Nanobody mutations against a Nocardia STAS domain-containing protein

The target is a STAS domain-containing protein from Nocardia: MSTVSLAHSHIANEMPGRRSRCTPNGNGRRTAGTGSTDCLIIAVTGELDMNGLPAFRTALSVAVDAAPPTVIVDLRHTRFLSVRNAVVLLDAVQRATRRGVGILVPNAPPAVERVLDVTGVRTLVHREPDPSSS

The starting nanobody, numbered sequentially along its chain, is: EVQLVESGGGLVQPGGSLRLSCAASGRTFSIRSMGWFRQAPGQEREFVALIYRSIGYTDYSDSAKGRFTISRDNAKNTVYLQMNSLKPEDTGVYFCAASDENDNRWRYWGQGTQVTVSS

Computed backbone of the complex, before any changes:
């Protein structure tokens, strides 16, 4: 059982020439229900198995096709990630890279990290250090 | 800022080979990946190949796989595209591009080099 959601996040740049990065911690509350395209966040909670595959594939396709500067795939609350869903993610990462869309995957639970490692996703994405793990 | 200068284009017969070069200068440490795109008149620019700066990952379009090889000389901040078995449909302007380390956007572009494959 899993919940897959897609949300927009907007990070305001207040000064000329300054650049801000999308982060999972800075994005979630401000962007719910708004039309920002600075970041797109795909958040997955629970166990992402075959039941969640269509929703995950669709969320990734919509996000990458929108071509935001960054798509965040937030797996920090994902307890299980099937190999099939990790392969779907790998395909999306490859498509995003060709399009110049950044993919950021925050550090996830160890079981999920092992699947990301085996499928090759870990080496292709941006990794943001988990602020709670210092 | 990063500047990119392509070279190596030209006229070649079908079945021939060309090697394109793209030299990067300026703030090259800000580069995450470099790649090649091409554009024929009246068509949209299309992805050809890319290579990451810091790891050995490469990717190719379907039309390039098996015929083109992208490579990198880190000491020279230069990427190469070896194009073999060229076909008339490979004709176009080839652009070098580089992505920013902070996002994967293709922010920096060269002026392009013409490749013409004609009998």
């Amino acid at each position: 059982m899993s919940t897959v959601s897609l949300a927009h996040s907007h990070i305001a740049n207040e000064m000329p020439g300054r650049r801000s990065r999308c982060t999972p911690n800075g994005n979630g509350r401000r962007t719910a229900g708004t039309g920002s395209t600075d970041c797109l966040i795909i958040a997955v909670t629970g166990e992402l198995d075959m039941n969640g595959l269509p929703a995950f594939r669709t969320a990734l396709s919509v996000a990458v096709d929108a071509a935001p500067p960054t798509v965040i795939v937030d797996l920090r609350h994902t307890r299980f990630l099937s190999v099939r869903n990790a392969v779907v993610l790998l395909d999306a990462v490859q498509r995003a890279t060709r399009r110049g869309v950044g993919i950021l995957v925050p550090n996830a639970p160890p079981a999920v990290e092992r699947v990301l490692d085996v499928t090759g996703v870990r080496t292709l994405v941006h990794r943001e250090p988990d602020p709670s793990s210092s | 800022e990063v500047q990119l200068v392509e070279s190596g284009g030209g006229l070649v017969q079908p079945g021939g080979s060309l090697r394109l070069s793209c030299a990067a200068s300026g703030r090259t440490f800000s580069i995450r990946s470099m790649g090649w795109f091409r554009q024929a008149p009246g068509q949209e620019r299309e992805f050809v190949a890319l290579i990451y700066r810091s790891i050995g990952y490469t990717d190719y379009s379907d039309s390039a796989k098996g015929r083109f090889t992208i490579s990198r000389d880190n000491a020279k901040n230069t990427v190469y595209l070896q194009m073999n078995s060229l076909k008339p449909e490979d004709t176009g302007v080839y652009f070098c591009a580089a992505s920013d380390e902070n996002d994967n956007r293709w922010r920096y572009w060269g002026q392009g080099t013409q490749v013409t494959v004609s009998s």

All structures, and all verdicts on whether a mutation strengthens, weakens or maintains binding, are computed rather than measured.

1. The first mutant combines R32N, Y57R, N102S and N104D. In the parent, R32 in CDR1 hydrogen-bonds to the target's L124 backbone and H126, and Y57 in CDR2 rests against L124. In CDR3, N102 grazes H126 and N104 lies against the target's V101 and G102. The combination is predicted to be strongly deleterious, and no reliable complex emerges. Losing arginine's reach is a plausible cause, but no single mutation can be blamed.

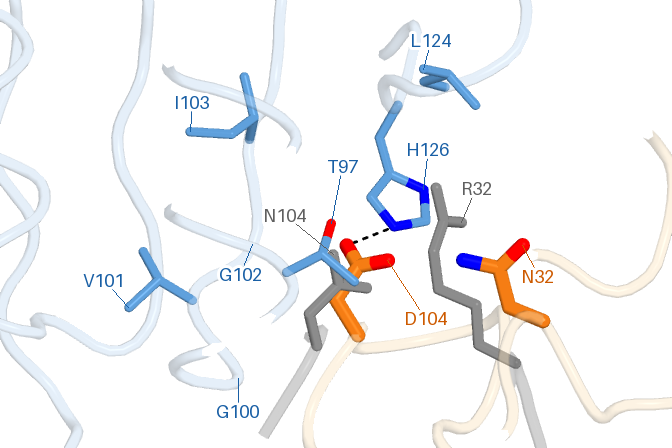
Binder mutations N104D and R32N near target V101, G102, L124 and H126, with old side chains gray, new ones orange and target residues blue. In every panel, a dashed line is a polar contact in that particular model; the discussion ignores those that don't recur across predictions.

2. D59G removes a CDR2 aspartate that lies against the target's helical R98 and forms a salt bridge with it. This is predicted to be highly deleterious, leaving the nanobody without a dependable placement. Glycine offers neither charge nor side-chain packing, so R98 presumably loses an important partner.

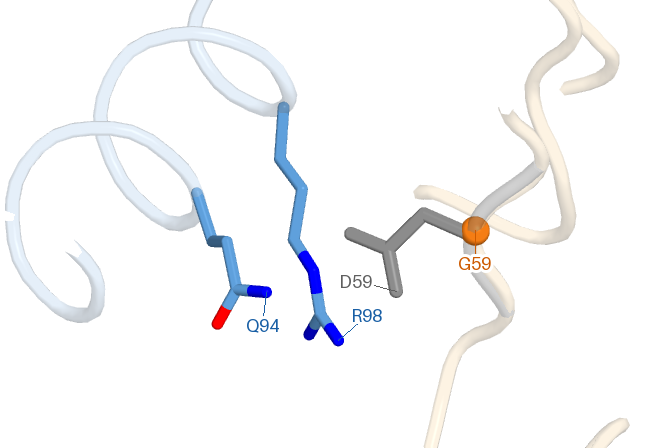
D59G, laid onto the parent's pose, with target Q94 and R98.

3. Y52R comes with D100S, E101Y and R107I in CDR3. The parent's Y52, in CDR2, sits against the target's T97 and hydrogen-bonds to it and to the L124 backbone. Binder E101 brushes H126, while D100 and R107 make no lasting contact. The set is predicted to be deleterious. R52 only skims the target's T123 and L124, and binder R32 loses its bond to the L124 backbone, whereas the CDR3 replacements engage no more than before. The missing tyrosine is the likeliest explanation, though it is not isolated here.

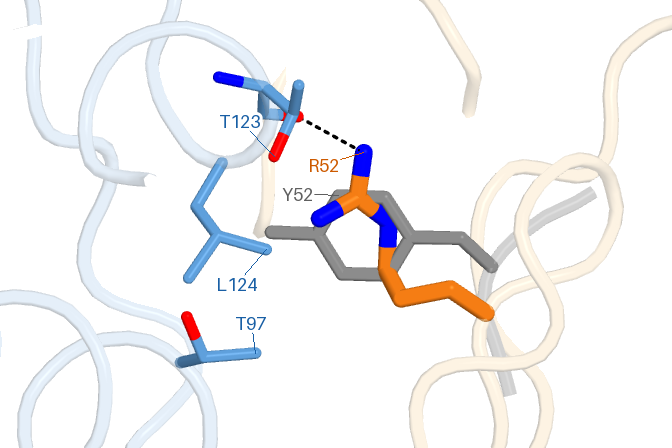
Y52R with target T97, T123 and L124.

4. R32Y replaces only the arginine that bonds to the target's L124 backbone and both bonds to and packs against H126. The prediction is strongly deleterious, with no convincing binding mode. A rigid ring with one hydroxyl probably cannot imitate a flexible chain ending in several hydrogen-bond donors.

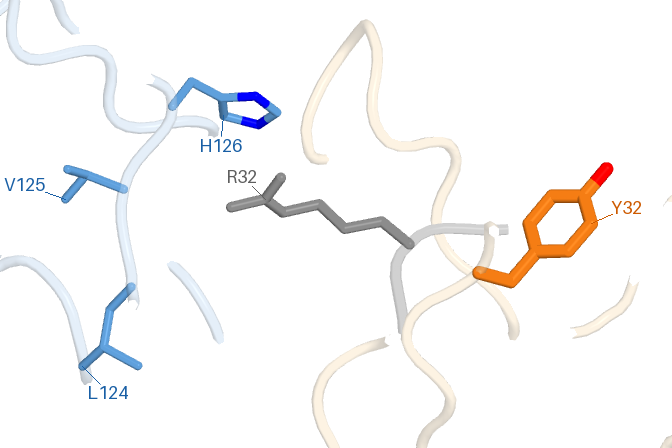
R32Y, superimposed on the parent's pose, with target L124, V125 and H126.

5. L50S changes a CDR2 leucine nestled against the target's T97 and R98. Serine is predicted to be severely deleterious, and the model finds no trustworthy docking. Leucine suits the threonine methyl and the aliphatic stem of the arginine, so a small polar residue probably leaves a gap against this helix.

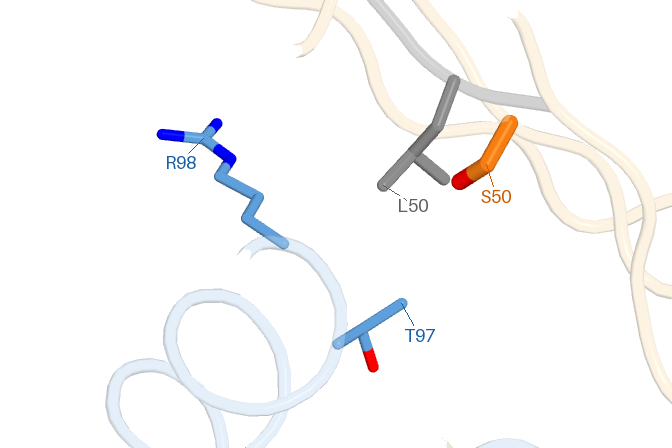
L50S with target T97 and R98.

6. W106T exchanges the CDR3 tryptophan that hydrogen-bonds to the backbone of the target's R98. A large deleterious effect is predicted, and the complex is no longer well defined. Threonine can donate a hydrogen bond, but it is probably too short to stand in for the indole, whose bulk may also support the loop.

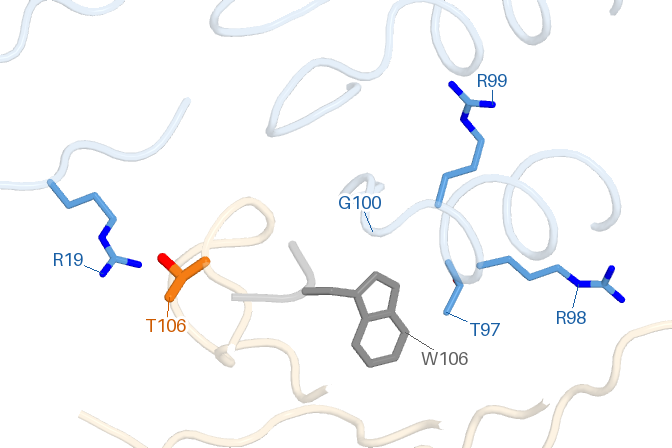
W106T, placed on the parent's pose, with target T97, R98, R99 and G100.

7. D59E lengthens the acid paired with the target's R98 by one methylene. The mutation is predicted to be strongly deleterious, with no credible pose. Since the charge is retained, the salt bridge seems to depend on geometry: aspartate puts its carboxylate in place, and glutamate may overshoot.

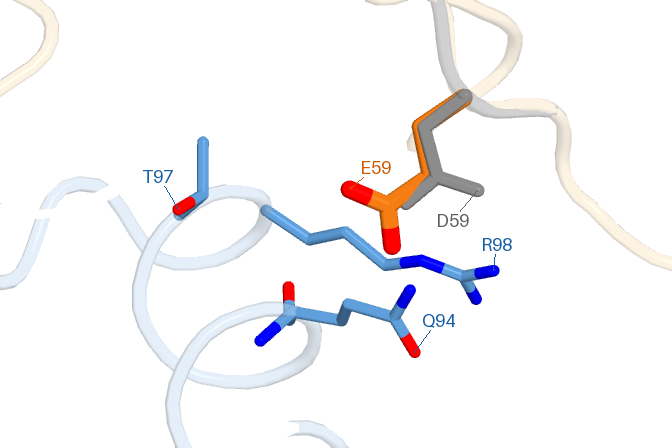
D59E, overlaid on the parent's pose, with target Q94, T97 and R98.

8. Y57V puts a small branched side chain in place of the CDR2 tyrosine resting on the target's L124. It is predicted to be beneficial, and this mutant becomes the parent. V57 still packs against L124. Elsewhere, binder W106 gains a hydrogen bond to the T97 backbone, and binder R105 comes away from the target's P69. Valine apparently supplies enough hydrophobic contact while letting the nanobody settle differently against the helix.

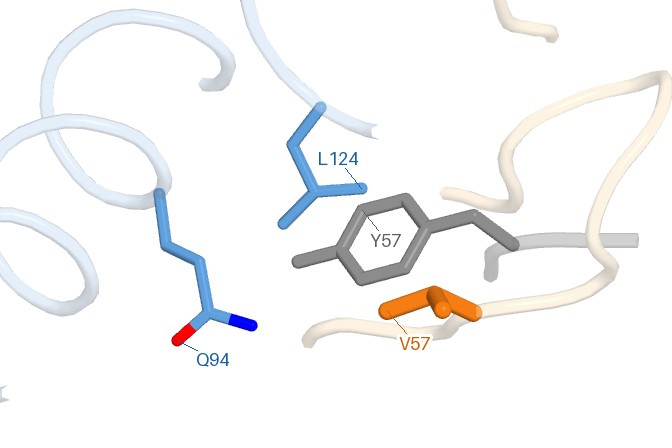
Y57V with target Q94 and L124.

9. S33V alters a CDR1 serine that only just reaches the target's T97. The prediction is beneficial, so V33 is carried forward alongside V57. Valine now packs against T97, and its methyl groups probably fill space that serine leaves open beside the threonine.

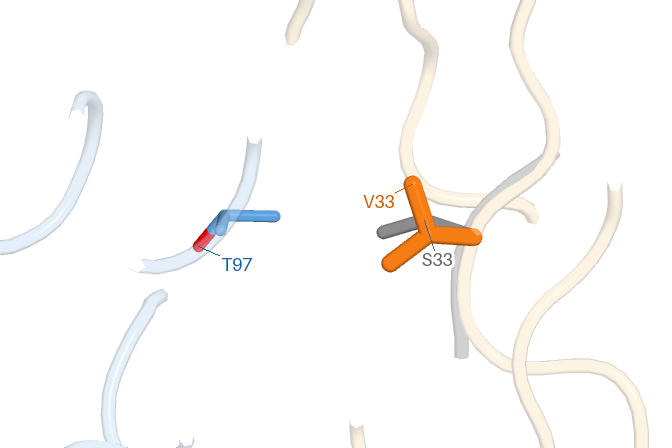
S33V with target T97.

10. Y52F removes the hydroxyl from a tyrosine that, in the current parent, hydrogen-bonds to the target's T97 and leans on T97 and L124. The change is predicted to be deleterious. F52 keeps the packing but cannot make the hydrogen bond. This clean comparison suggests that the hydroxyl contributes in its own right, beyond what the ring provides.

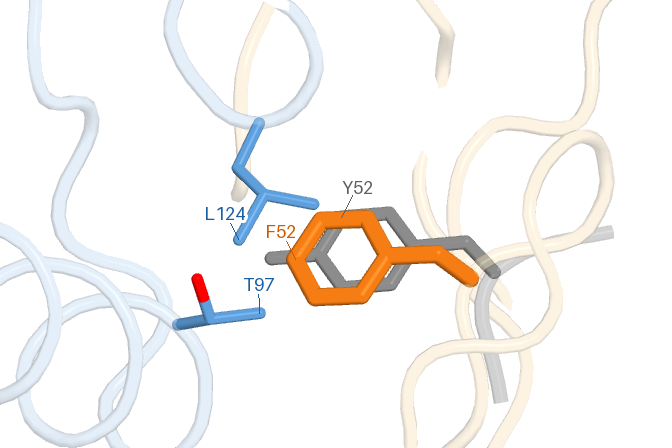
Y52F with target T97 and L124.

11. E101M swaps a CDR3 glutamate in glancing contact with the target's H126 for an uncharged residue of similar length. Here the prediction is neutral, and the parent is retained. Methionine touches H126 just as lightly, so the position is probably too peripheral for its charge to matter much.

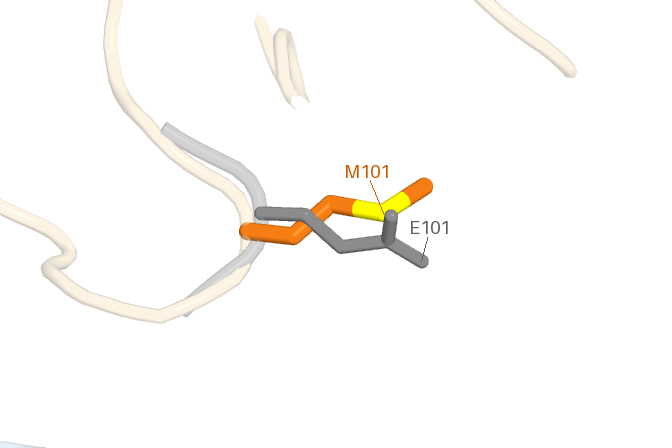
E101M, with no target residue near enough to be drawn.

12. N104L replaces a CDR3 asparagine that now lies against the target's G102 and H126 and hydrogen-bonds to the histidine. Leucine is predicted to be strongly deleterious. It packs against the same residues, but the hydrogen bond is gone, and binder I55 in CDR2 loses contact with the target's T123. The two side chains are similar in size, which points to a need for a polar partner for H126.

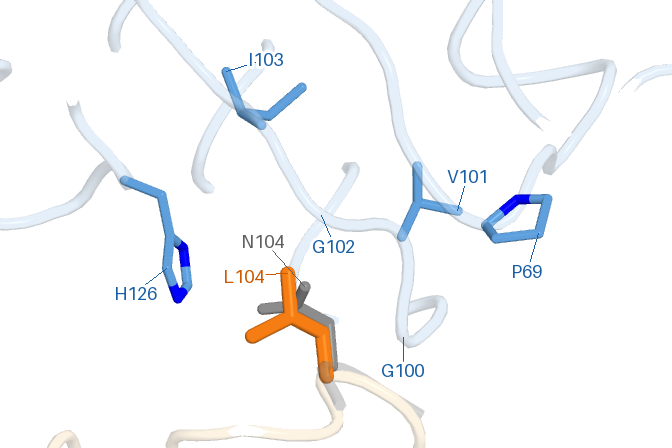
N104L with target V101, G102 and H126.

13. This mutant carries R32Y, V57L, E101Q and N104Q. The parent's R32 bonds to the target's L124 backbone and rests on H126, V57 packs against L124, E101 grazes H126, and N104 touches G102 and bonds to H126. Together the mutations are predicted to be highly deleterious. L57 and Q101 keep their predecessors' contacts, but Y32 has no persistent hold on the target. Q104 packs without bonding to H126, and binder I55 again leaves T123. R32Y could account for much of this, given mutant 4, and glutamine may be too long to reproduce the asparagine's bond.

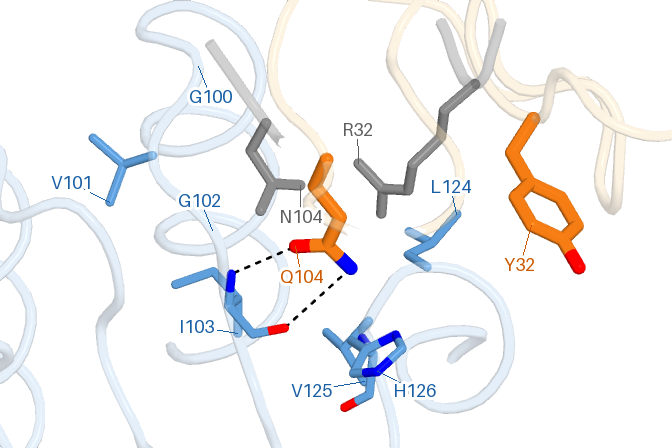
N104Q and R32Y with target G102, L124, V125 and H126.

14. R32K, V33T, L50S and I55K are made together. In the parent, R32 engages the target's L124 backbone and H126, V33 and L50 pack against T97, L50 also meets R98, and I55 covers T123. The predicted effect is severely deleterious, with no reliable pose. Three hydrophobic side chains turn polar at once, and L50S was already damaging alone, so we learn little about whether lysine could substitute for R32.

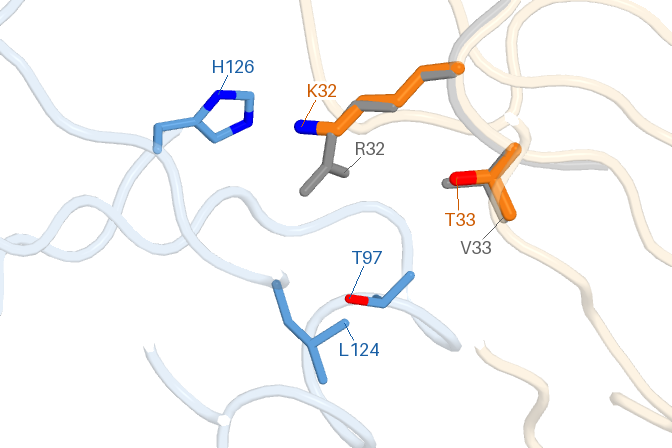
R32K and V33T, laid onto the parent's pose, with target T97, L124 and H126.

15. R32A and Y52S accompany V57I and R105Y. The parent's R32 and Y52 hydrogen-bond to the target's L124 backbone and T97 respectively, V57 sits on L124, and R105 in CDR3 brushes G100. This mutant is predicted to be strongly deleterious, and its placement is unresolved. Truncating R32 and Y52 probably suffices to explain that, leaving the effects of I57 and Y105 unknown.

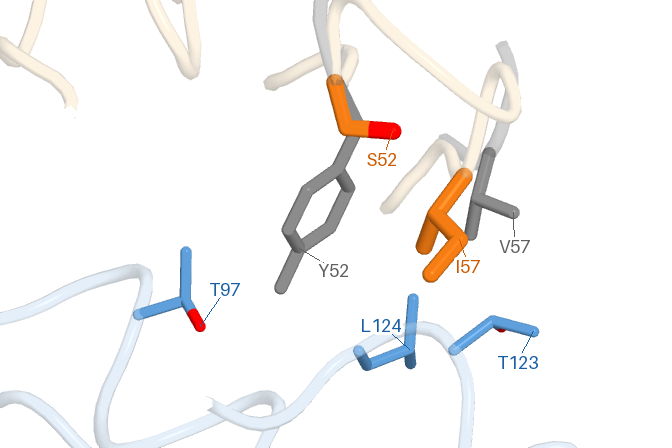
Y52S and V57I, superimposed on the parent's pose, with target T97, T123 and L124.

16. D59N converts the aspartate salt-bridged to the target's R98 into an amide of nearly the same shape. It too is predicted to be strongly deleterious and gives no convincing complex. Taken with glycine and glutamate, this suggests that the position needs both the negative charge and the short reach of aspartate.

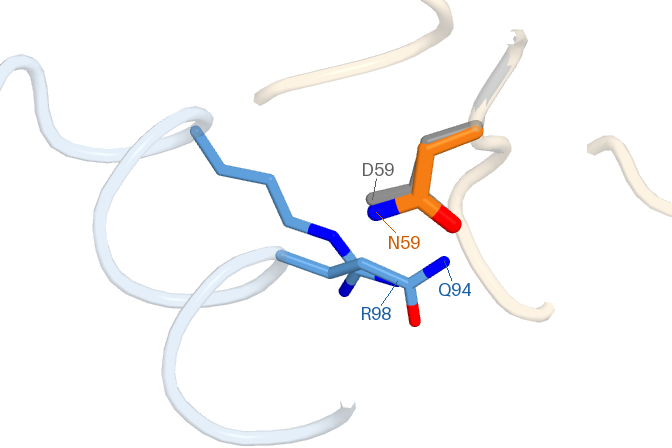
D59N, placed on the parent's pose, with target Q94 and R98.

17. R53W in CDR2 is combined with D100A, N104S and R107G in CDR3. Of the original residues, only N104 contacts the target consistently, lying against G102 and H126 and bonding to the latter. The combination is predicted to be beneficial, and it becomes the parent. S104 keeps the H126 hydrogen bond, which leucine and glutamine lost, and packs against the target's V101. W53, A100 and G107 remain without stable target contacts. A small polar residue appears to suit position 104, but the contacts do not clearly explain the gain, and no one mutation can take the credit.

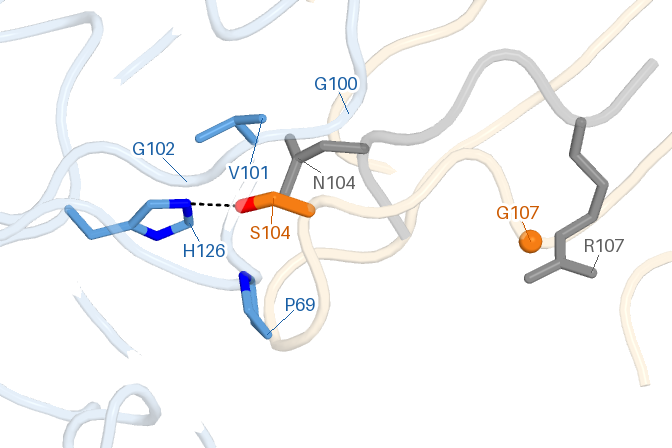
N104S and R107G with target V101, G102 and H126.

The best design is mutant 17, which carries S33V, R53W, Y57V, D100A, N104S and R107G. It is predicted to bind far better than the starting nanobody, with a confidently modelled interface. Its sequence is: EVQLVESGGGLVQPGGSLRLSCAASGRTFSIRVMGWFRQAPGQEREFVALIYWSIGVTDYSDSAKGRFTISRDNAKNTVYLQMNSLKPEDTGVYFCAASAENDSRWGYWGQGTQVTVSS

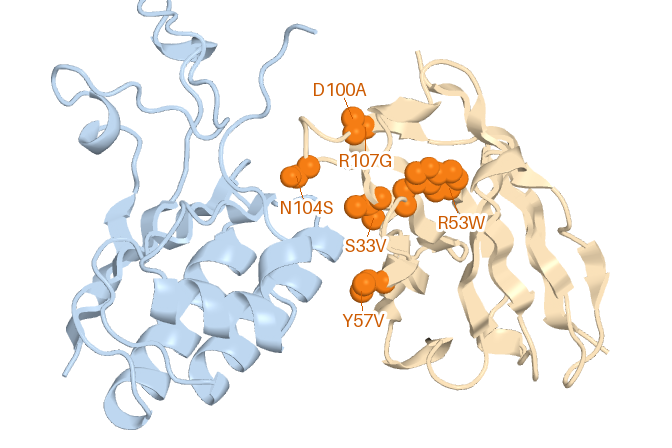
The whole final complex, with the target pale blue, the binder pale orange and side chains that differ from the start shown as orange spheres.

The predictions favor a binder that grips two neighboring parts of this target. At the helix bearing T97 and R98, they favor aspartate at binder position 59 for the salt bridge, hydrophobic packing from L50 and V33, and tyrosine at 52 for both its ring and its hydroxyl. The binder's W106 bonds to the backbone of T97 and R98. Framework F47 and the Y60 backbone also meet R98, although neither position was varied.

At the target's T123 to H126, the predictions favor binder R32 reaching the L124 backbone, a compact valine at 57 against L124, and a short polar residue at 104, serine or asparagine, bonding to H126. The binder's I55 adds packing on T123, but was never changed alone.

The changes predicted to weaken binding, and so best avoided, are altering the length or charge of D59, shrinking L50 or W106 to small polar residues, removing the Y52 hydroxyl, putting tyrosine at 32, and giving up the hydrogen bond at 104. There appears to be more freedom at binder positions 53, 100, 101 and 107, which touch the target lightly or not at all.